# Mutations in a minibinder against an ADF-H domain protein

The binder covers a short, glycine-containing helix and a nearby loop lysine on its target, an ADF-H domain-containing protein from Emiliania huxleyi. All structures and effects described here come from computation, and none was measured.

Target sequence: MGSVDVSDGGISTAIASVRDDGTDDMYAILKYDGKAKLILQKTGSGSMDEMAGELDDGEVQYVLLRVEGGRDQESKAVKFVFITWVGASVGGMAKGRVASHKMAVKDALGWTVVDIQADDKDDISEGVIREKLKKAPGAGGRDTGGRPEQLHDARKGVQHRPGRL

Starting binder, 80 residues: SEEREEIEAEILEDVVNFVRYIVNNPDIPIDELRRLVEEFKDYVDRAIRNYDLSDEFIRFLRAMKRYMVEEYRRRRRERQ

The two are predicted to dock like this:
């Protein structure tokens, strides 16, 4: 498995902030600095549409997204989403790199309920994300890993959704 | 020599990542697979042209190029 450097302190600080109930930060976006290192692009406090506006068709970007309950949702739980953005203009060599790096990036971002890989902003609209969150297992960010008790079947891979590259 | 080894390691990682991606994704649409393989051929050709690589590594890169072309042709035949 190829290695990717996710150790930049800006990344860990941003992740802690997005996960902290006391901040306004709703998402953190990582980008590549070269082929094997990630750096923090931005932490933002705006809407999912604002977040999508930061994604570029020519880039690979990884997002930790905080989602809070909606108007009709009475769950008080905050939920986290991992988005792997692989822009539509991104070439095949980068797609292979993403496939090699994605699990290490997810491990660095921490637990998420829903993981999405997308090349089209319509696949990460608020409605789509909230629908995926409704259908997600009650388990952790990987299908059944790590969470309060349901854990672990022999499932491989964490890609739950189409829109694959 | 040390510089050559570092360059070869970087190219090797890129090549392995690409080949693994293709092998692990058998359902890539044929038109997309054609484009990916053409990009890979160009990557290999540029690497051989632009870097001082060992003869053994060049043979490896050319073998990987052939392998990907043959894989594309095999999948194309299967979908006809």
């Amino acid at each position: 498995m190829g290695s990717v450097d996710v150790s930049d302190g800006g990344i860990s600080t941003a992740i802690a902030s997005v996960r902290d109930d006391g901040t306004d930060d709703m998402y953190a976006i990582l980008k590549y600095d070269g082929k094997a290192k990630l750096i923090l692009q931005k932490t933002g406090s705006g809407s999912m549409d604002e977040m999508a506006g930061e994604l570029d068709d020519g880039e690979v970007q990884y997002v930790l997204l905080r989602v809070e309950g909606g108007r009709d949702q009475e769950s008080k739980a905050v939920k986290f989403v991992f988005i792997t953005w692989v822009g539509a203009s991104v070439g095949g060599m980068a797609k292979g790199r993403v496939a090699s790096h994605k699990m290490a990036v997810k491990d660095a971002l921490g637990w998420t309920v829903v993981d999405i890989q997308a090349d089209d902003k319509d696949d990460i609209s608020e409605g789509v994300i909230r629908e995926k969150l409704k259908k997600a297992p009650g388990a952790g960010g990987r299908d059944t890993g790590g969470r309060p008790e349901q854990l672990h079947d022999a499932r491989k891979g964490v890609q739950h959704r189409p829109g694959r590259l | 020599s040390e510089e050559r080894e570092e360059i070869e390691a970087e190219i090797l990682e890129d090549v392995v990542n690409f080949v693994r991606y293709i092998v692990n994704n058998p359902d890539i649409p044929i038109d997309e697979l054609r484009r990916l393989v053409e990009e890979f051929k160009d990557y290999v050709d540029r690497a051989i042209r632009n870097y001082d690589l060992s003869d053994e590594f060049i043979r490896f890169l050319r073998a990987m190029k052939r392998y990907m072309v043959e894989e594309y042709r095999r999948r194309r035949r299967e979908r006809q």

The binder's first helix lies along target G92 to S100 and reaches K35, while its second helix meets G91 to K95. Each trial mutates the running best and is compared with it.

## Trial 1: N to F at position 17

Binder N17, in helix 1, rests against target G96 and hydrogen-bonds to S100. With F in its place, predicted binding trails that of the running best by a wide margin. The variant has no reliable placement on the target, possibly because a phenyl ring is too bulky to sit so close to the target helix.

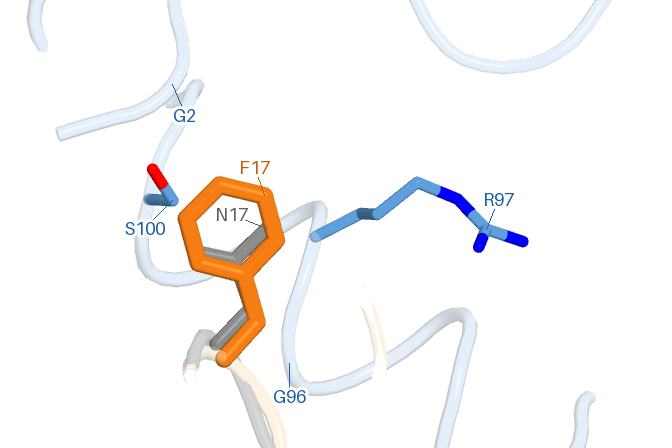
N to F at position 17 near target G96, R97 and S100, with the old side chain gray, the new one orange and target residues blue. Here and below, any dashes link polar atoms that lie close in one sampled model; a bond that most other predictions lack is treated as absent in the text.

## Trial 2: F to Y at position 40

Binder F40, in helix 2, packs against target M93. The Y variant is expected to lose affinity. Y40 only grazes M93 and the binder shifts, suggesting that the added hydroxyl fits poorly in this nonpolar contact.

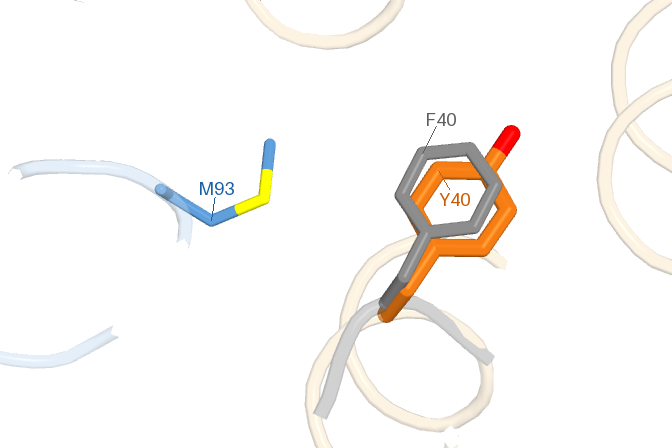
F to Y at position 40, with target M93.

## Trial 3: E to D at position 10 and D to M at position 14

Both helix 1 acids form salt bridges with target K35, and D14 also pairs with R97. According to the model, changing them to D and M likely diminishes binding greatly. No dependable complex emerges. Shortening one acid and removing the other may undo the charge pairing, though their effects cannot be separated.

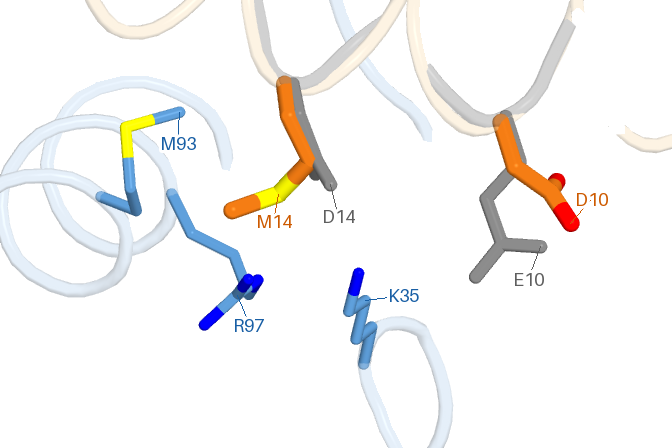
E to D at position 10 and D to M at position 14, laid onto the earlier pose, with target K35, M93 and R97.

## Trial 4: E to K at position 10 and F to I at position 18

Binder E10 pairs with target K35, and F18, also in helix 1, lies against G92 and M93. With K and I substituted, the predicted binding outlook is strongly negative. The binder's placement becomes uncertain. Repulsion from K35, loss of a flat ring against the target helix, or both could be responsible.

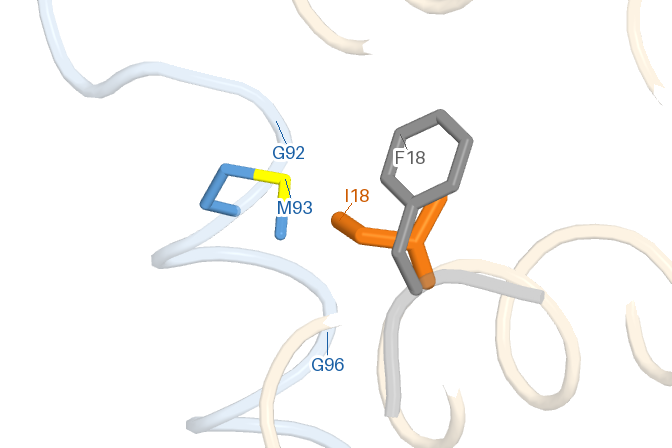
F to I at position 18, laid onto the earlier pose, with target G92, M93 and G96.

## Trial 5: R to M at position 74

Binder R74, in helix 3, makes no lasting contact with the target. Following mutation to M, the binder is predicted to bind about as tightly as the running best. M74 also stays clear of the target, which probably explains the indifference.

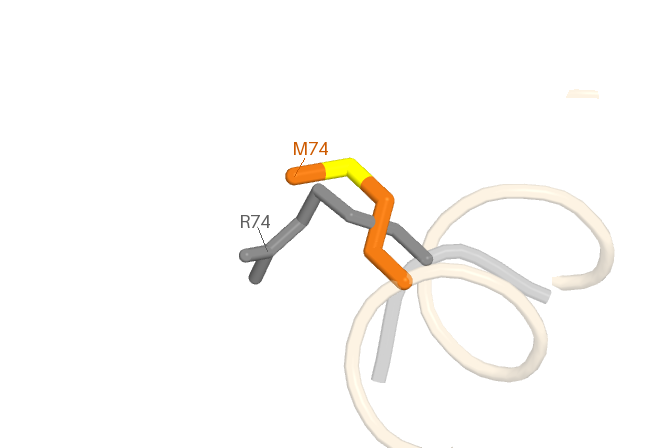
R to M at position 74, with no target residue near enough to draw.

## Trial 6: L to S at position 36

Binder L36, in helix 2, brushes target G92 and K95. In silico, mutation to S should raise affinity substantially, and this variant becomes the running best. S36 only grazes G92, but binder E39 now packs against M93. The smaller side chain may let helix 2 settle better, although these modest contact changes do not fully explain the gain.

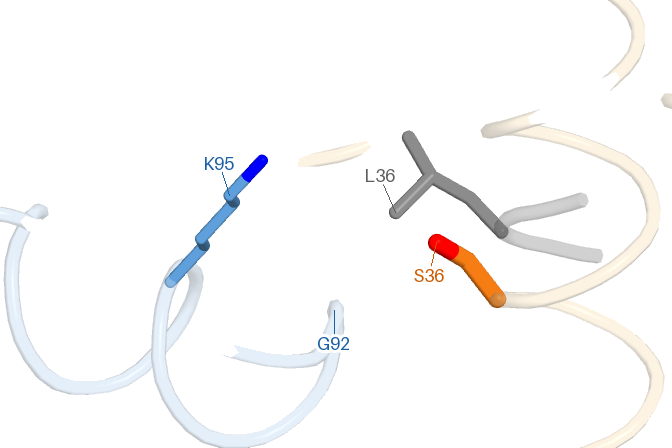
L to S at position 36, with target G92 and K95.

## Trial 7: E to Q at position 39

Binder E39, in helix 2, packs against target G91 and M93 and hydrogen-bonds to the G92 backbone. Modelled binding by the Q variant falls far behind that of the running best. Q39 loses G91 but still touches M93 and hydrogen-bonds to the G92 and M93 backbone. Charge may be the difference, since the target helix begins here and a helix's exposed amino-terminal NH groups favor a carboxylate.

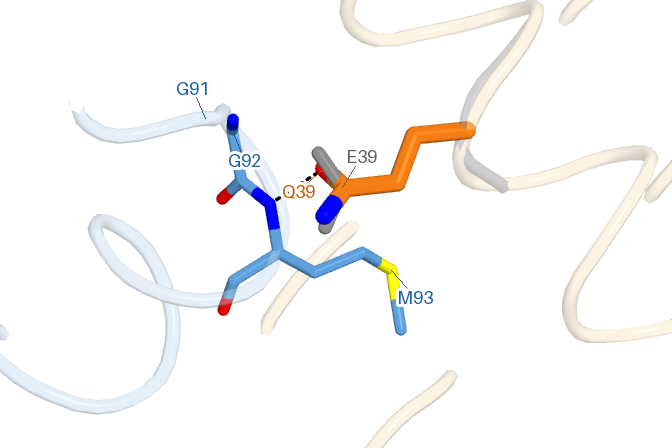
E to Q at position 39, with the old binder laid onto the new pose, near target G91, G92 and M93.

## Trial 8: R to E at position 20

Binder R20, in helix 1, makes only glancing contact with target S100. The E variant is expected to keep roughly the affinity of the running best. E20 brushes target M1 instead, and the position seems too peripheral for charge reversal to matter.

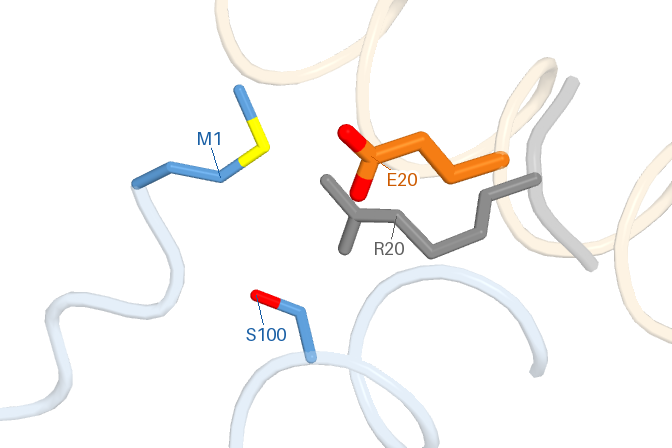
R to E at position 20, with target M1 and S100.

## Trial 9: D to E at position 14 and V to L at position 23

In the running best, binder D14 forms a salt bridge with target K35, while V23, further along helix 1, has no stable target contact. The model indicates that changing them to E and L likely enhances binding, and both mutations are carried forward. E14 packs against K35 and R97 and forms a salt bridge with R97, while L23 stays off the interface. The longer acid's reach is a plausible cause, but neither mutation is tested alone.

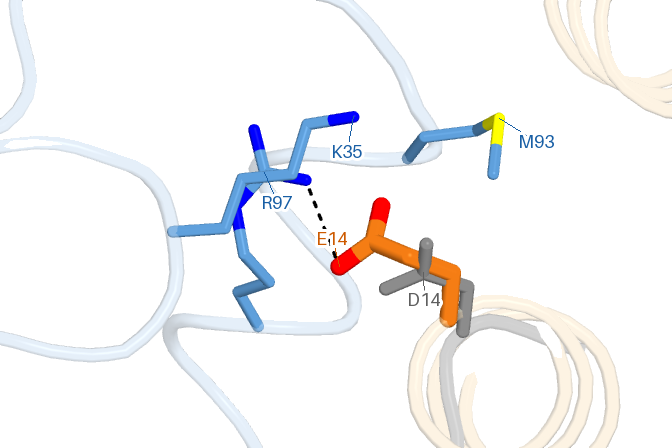
D to E at position 14, with target K35, M93 and R97.

## Trial 10: I to R at position 7 and Y to F at position 43

Binder I7, in helix 1, has no persistent target contact, and Y43, in helix 2, packs against target M93. With R and F substituted, the predicted binding outlook is neutral. R7 gains no partner and F43 retains M93, suggesting that the ring is enough for this contact.

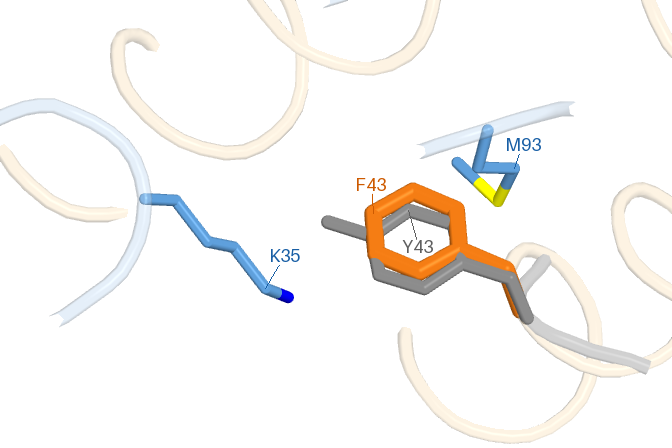
Y to F at position 43, with target K35 and M93.

## Trial 11: Y to F at position 43 and Y to L at position 67

Binder Y43 rests on target M93, whereas Y67, in helix 3, lies outside the interface. Following mutation to F and L, the binder is expected to bind about as tightly as the running best. F43 keeps the methionine contact and L67 makes none, so the interface appears little altered.

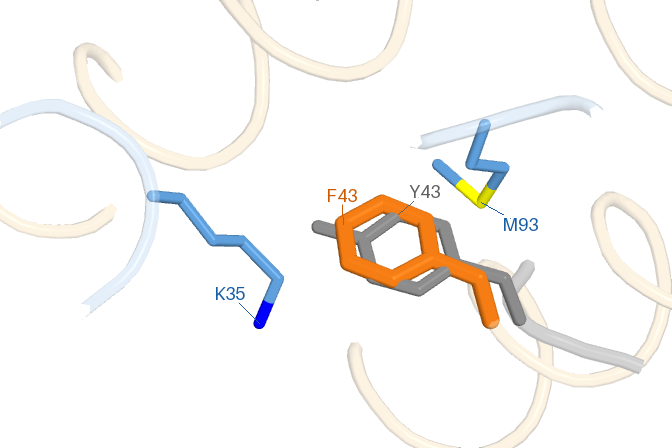
Y to F at position 43, near target K35 and M93.

## Trial 12: Y to G at position 43

Here G replaces the binder Y43 side chain that meets target M93. In silico, this should lower affinity. G43 has no consistent target contact. Lost packing is the likely reason, and glycine may also loosen helix 2.

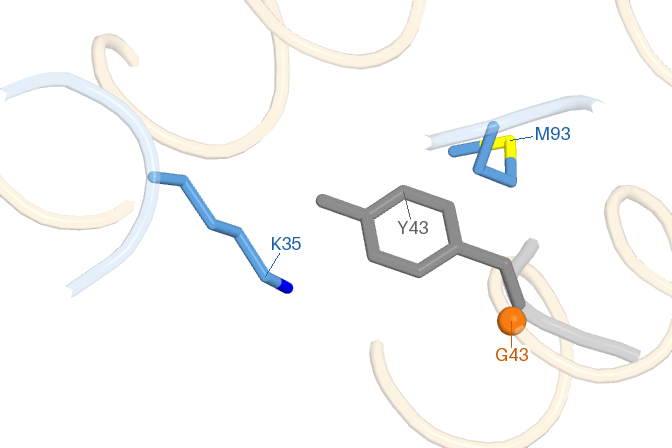
Y to G at position 43, with target K35 and M93.

## Trial 13: V to Q at position 16 and E to N at position 39

Binder V16, in helix 1, packs against target M1, and E39 engages G91, G92 and M93. With Q and N substituted, predicted binding trails that of the running best by far. Q16 only grazes M1, and N39 only grazes M93. New contacts, from binder E14 to M93 and a hydrogen bond from binder S36 to the G92 backbone, do not compensate. The result fits a need for charge at position 39, though Q16 may contribute.

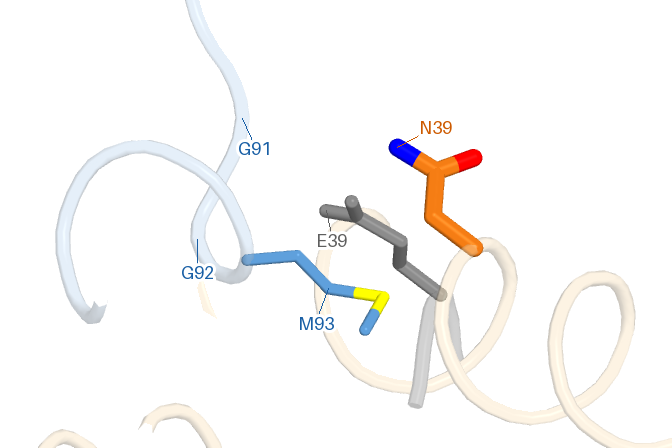
E to N at position 39, with target G91, G92 and M93.

## Trial 14: E to K at position 14

Binder E14 lies against target K35 and R97, forming a salt bridge with the latter. The K variant is predicted to lose a great deal of affinity. The binder adopts a different pose, in which K14 contacts target W111, T112, V113 and A139 and pairs with D115. Repulsion from the two basic residues probably disfavors the original arrangement.

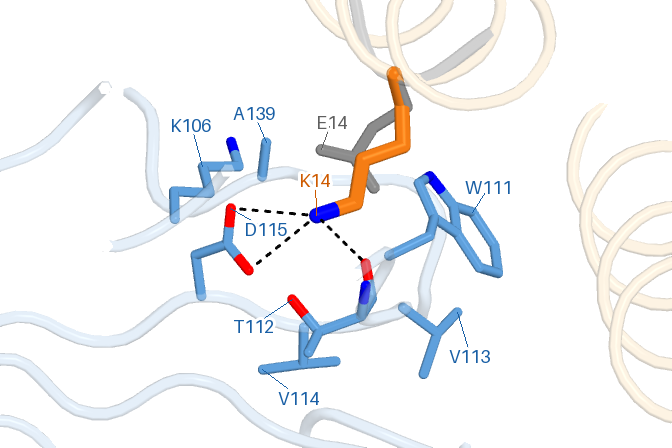
E to K at position 14, with the old binder laid onto the new pose, near target W111, T112, V113, D115 and A139.

## Trial 15: Y to F at position 43 and R to M at position 74

Binder Y43 contacts target M93, and R74 sits away from the target. From what the model says, changing them to F and M likely has little effect on binding. F43 preserves the packing and M74 remains remote, consistent with the earlier trials of each.

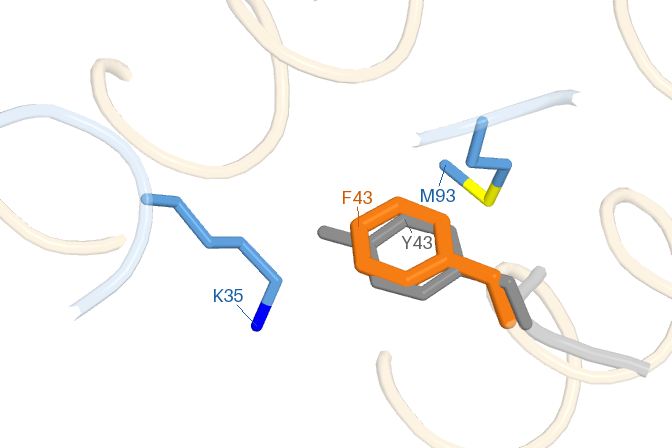
Y to F at position 43, beside target K35 and M93.

## Trial 16: Y to F at position 43

Binder Y43, which packs against target M93, is now changed to F alone. The computed binding outlook is neutral. F43 makes the same contact, and with no accompanying mutation this points to the hydroxyl being dispensable.

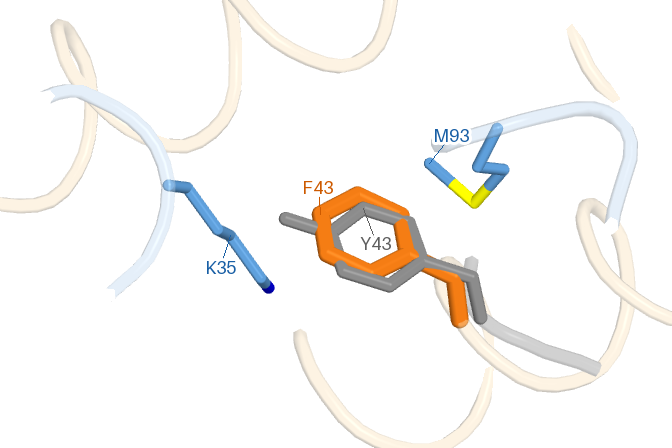
Y to F at position 43, shown with target K35 and M93.

## Trial 17: N to A at position 17 and Y to L at position 67

Binder N17 packs against target G96 and R97 and hydrogen-bonds to S100, while Y67 is off the interface. Following mutation to A and L, the binder is predicted to bind about as tightly as the running best. A17 lightly touches all three target residues, and L67 touches none. The hydrogen bond thus seems expendable, making bulk the likelier problem with F17.

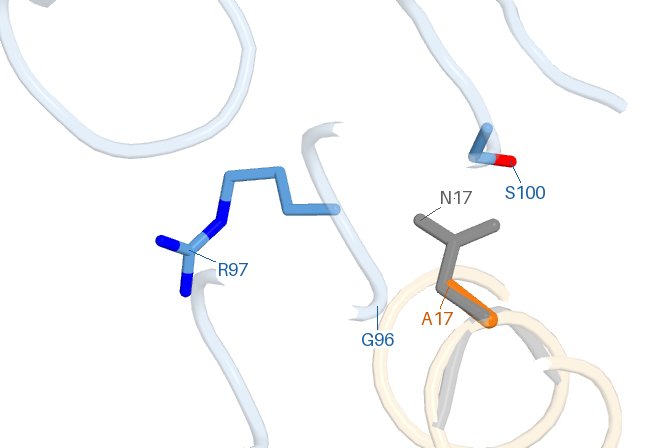
N to A at position 17, with the old binder laid onto the new pose, near target G96, R97 and S100.

## The resulting design

The best design is that of trial 9, carrying L to S at position 36, D to E at position 14 and V to L at position 23. Its interface is modelled with confidence, and its predicted binding far surpasses that of the starting design.

Final sequence: SEEREEIEAEILEEVVNFVRYILNNPDIPIDELRRSVEEFKDYVDRAIRNYDLSDEFIRFLRAMKRYMVEEYRRRRRERQ

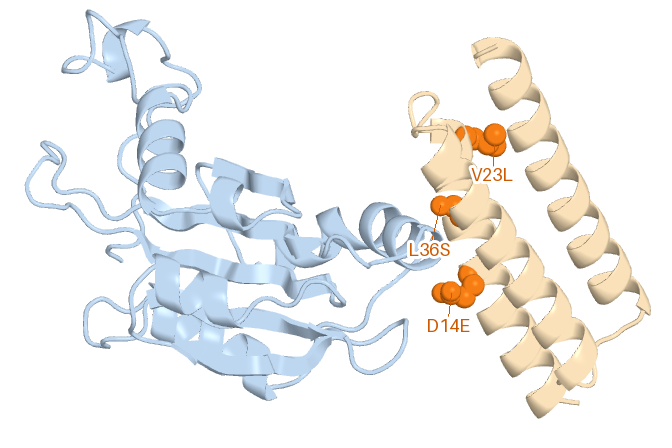
The whole final complex, with the target pale blue, the binder pale orange and side chains that differ from the start as orange spheres.

## What the predictions favor

The predictions favor two acids on the binder: E14 beside target K35 and R97, and E39 at the start of the target helix. Between them, binder F18, F40 and Y43 pack against target M93. Position 40 prefers F to Y, while position 43 accepts either ring. Close to the target glycines, modest side chains are favored, with S at position 36 and N or A at position 17.

Other modelled contacts are not tested individually. Binder Y21 packs against target K95 and G96, E32 pairs with K95, and E13 and V16 meet the target's amino terminus. Binder positions 7, 20, 67 and 74 tolerate the substitutions tried.

The changes to avoid are a positive charge at position 14, a neutral amide at 39, a bulky ring at 17, a ring hydroxyl at 40 and glycine at 43. Positions 10 and 18 also warrant caution, since they are altered only in double mutants, both with far weaker predicted binding.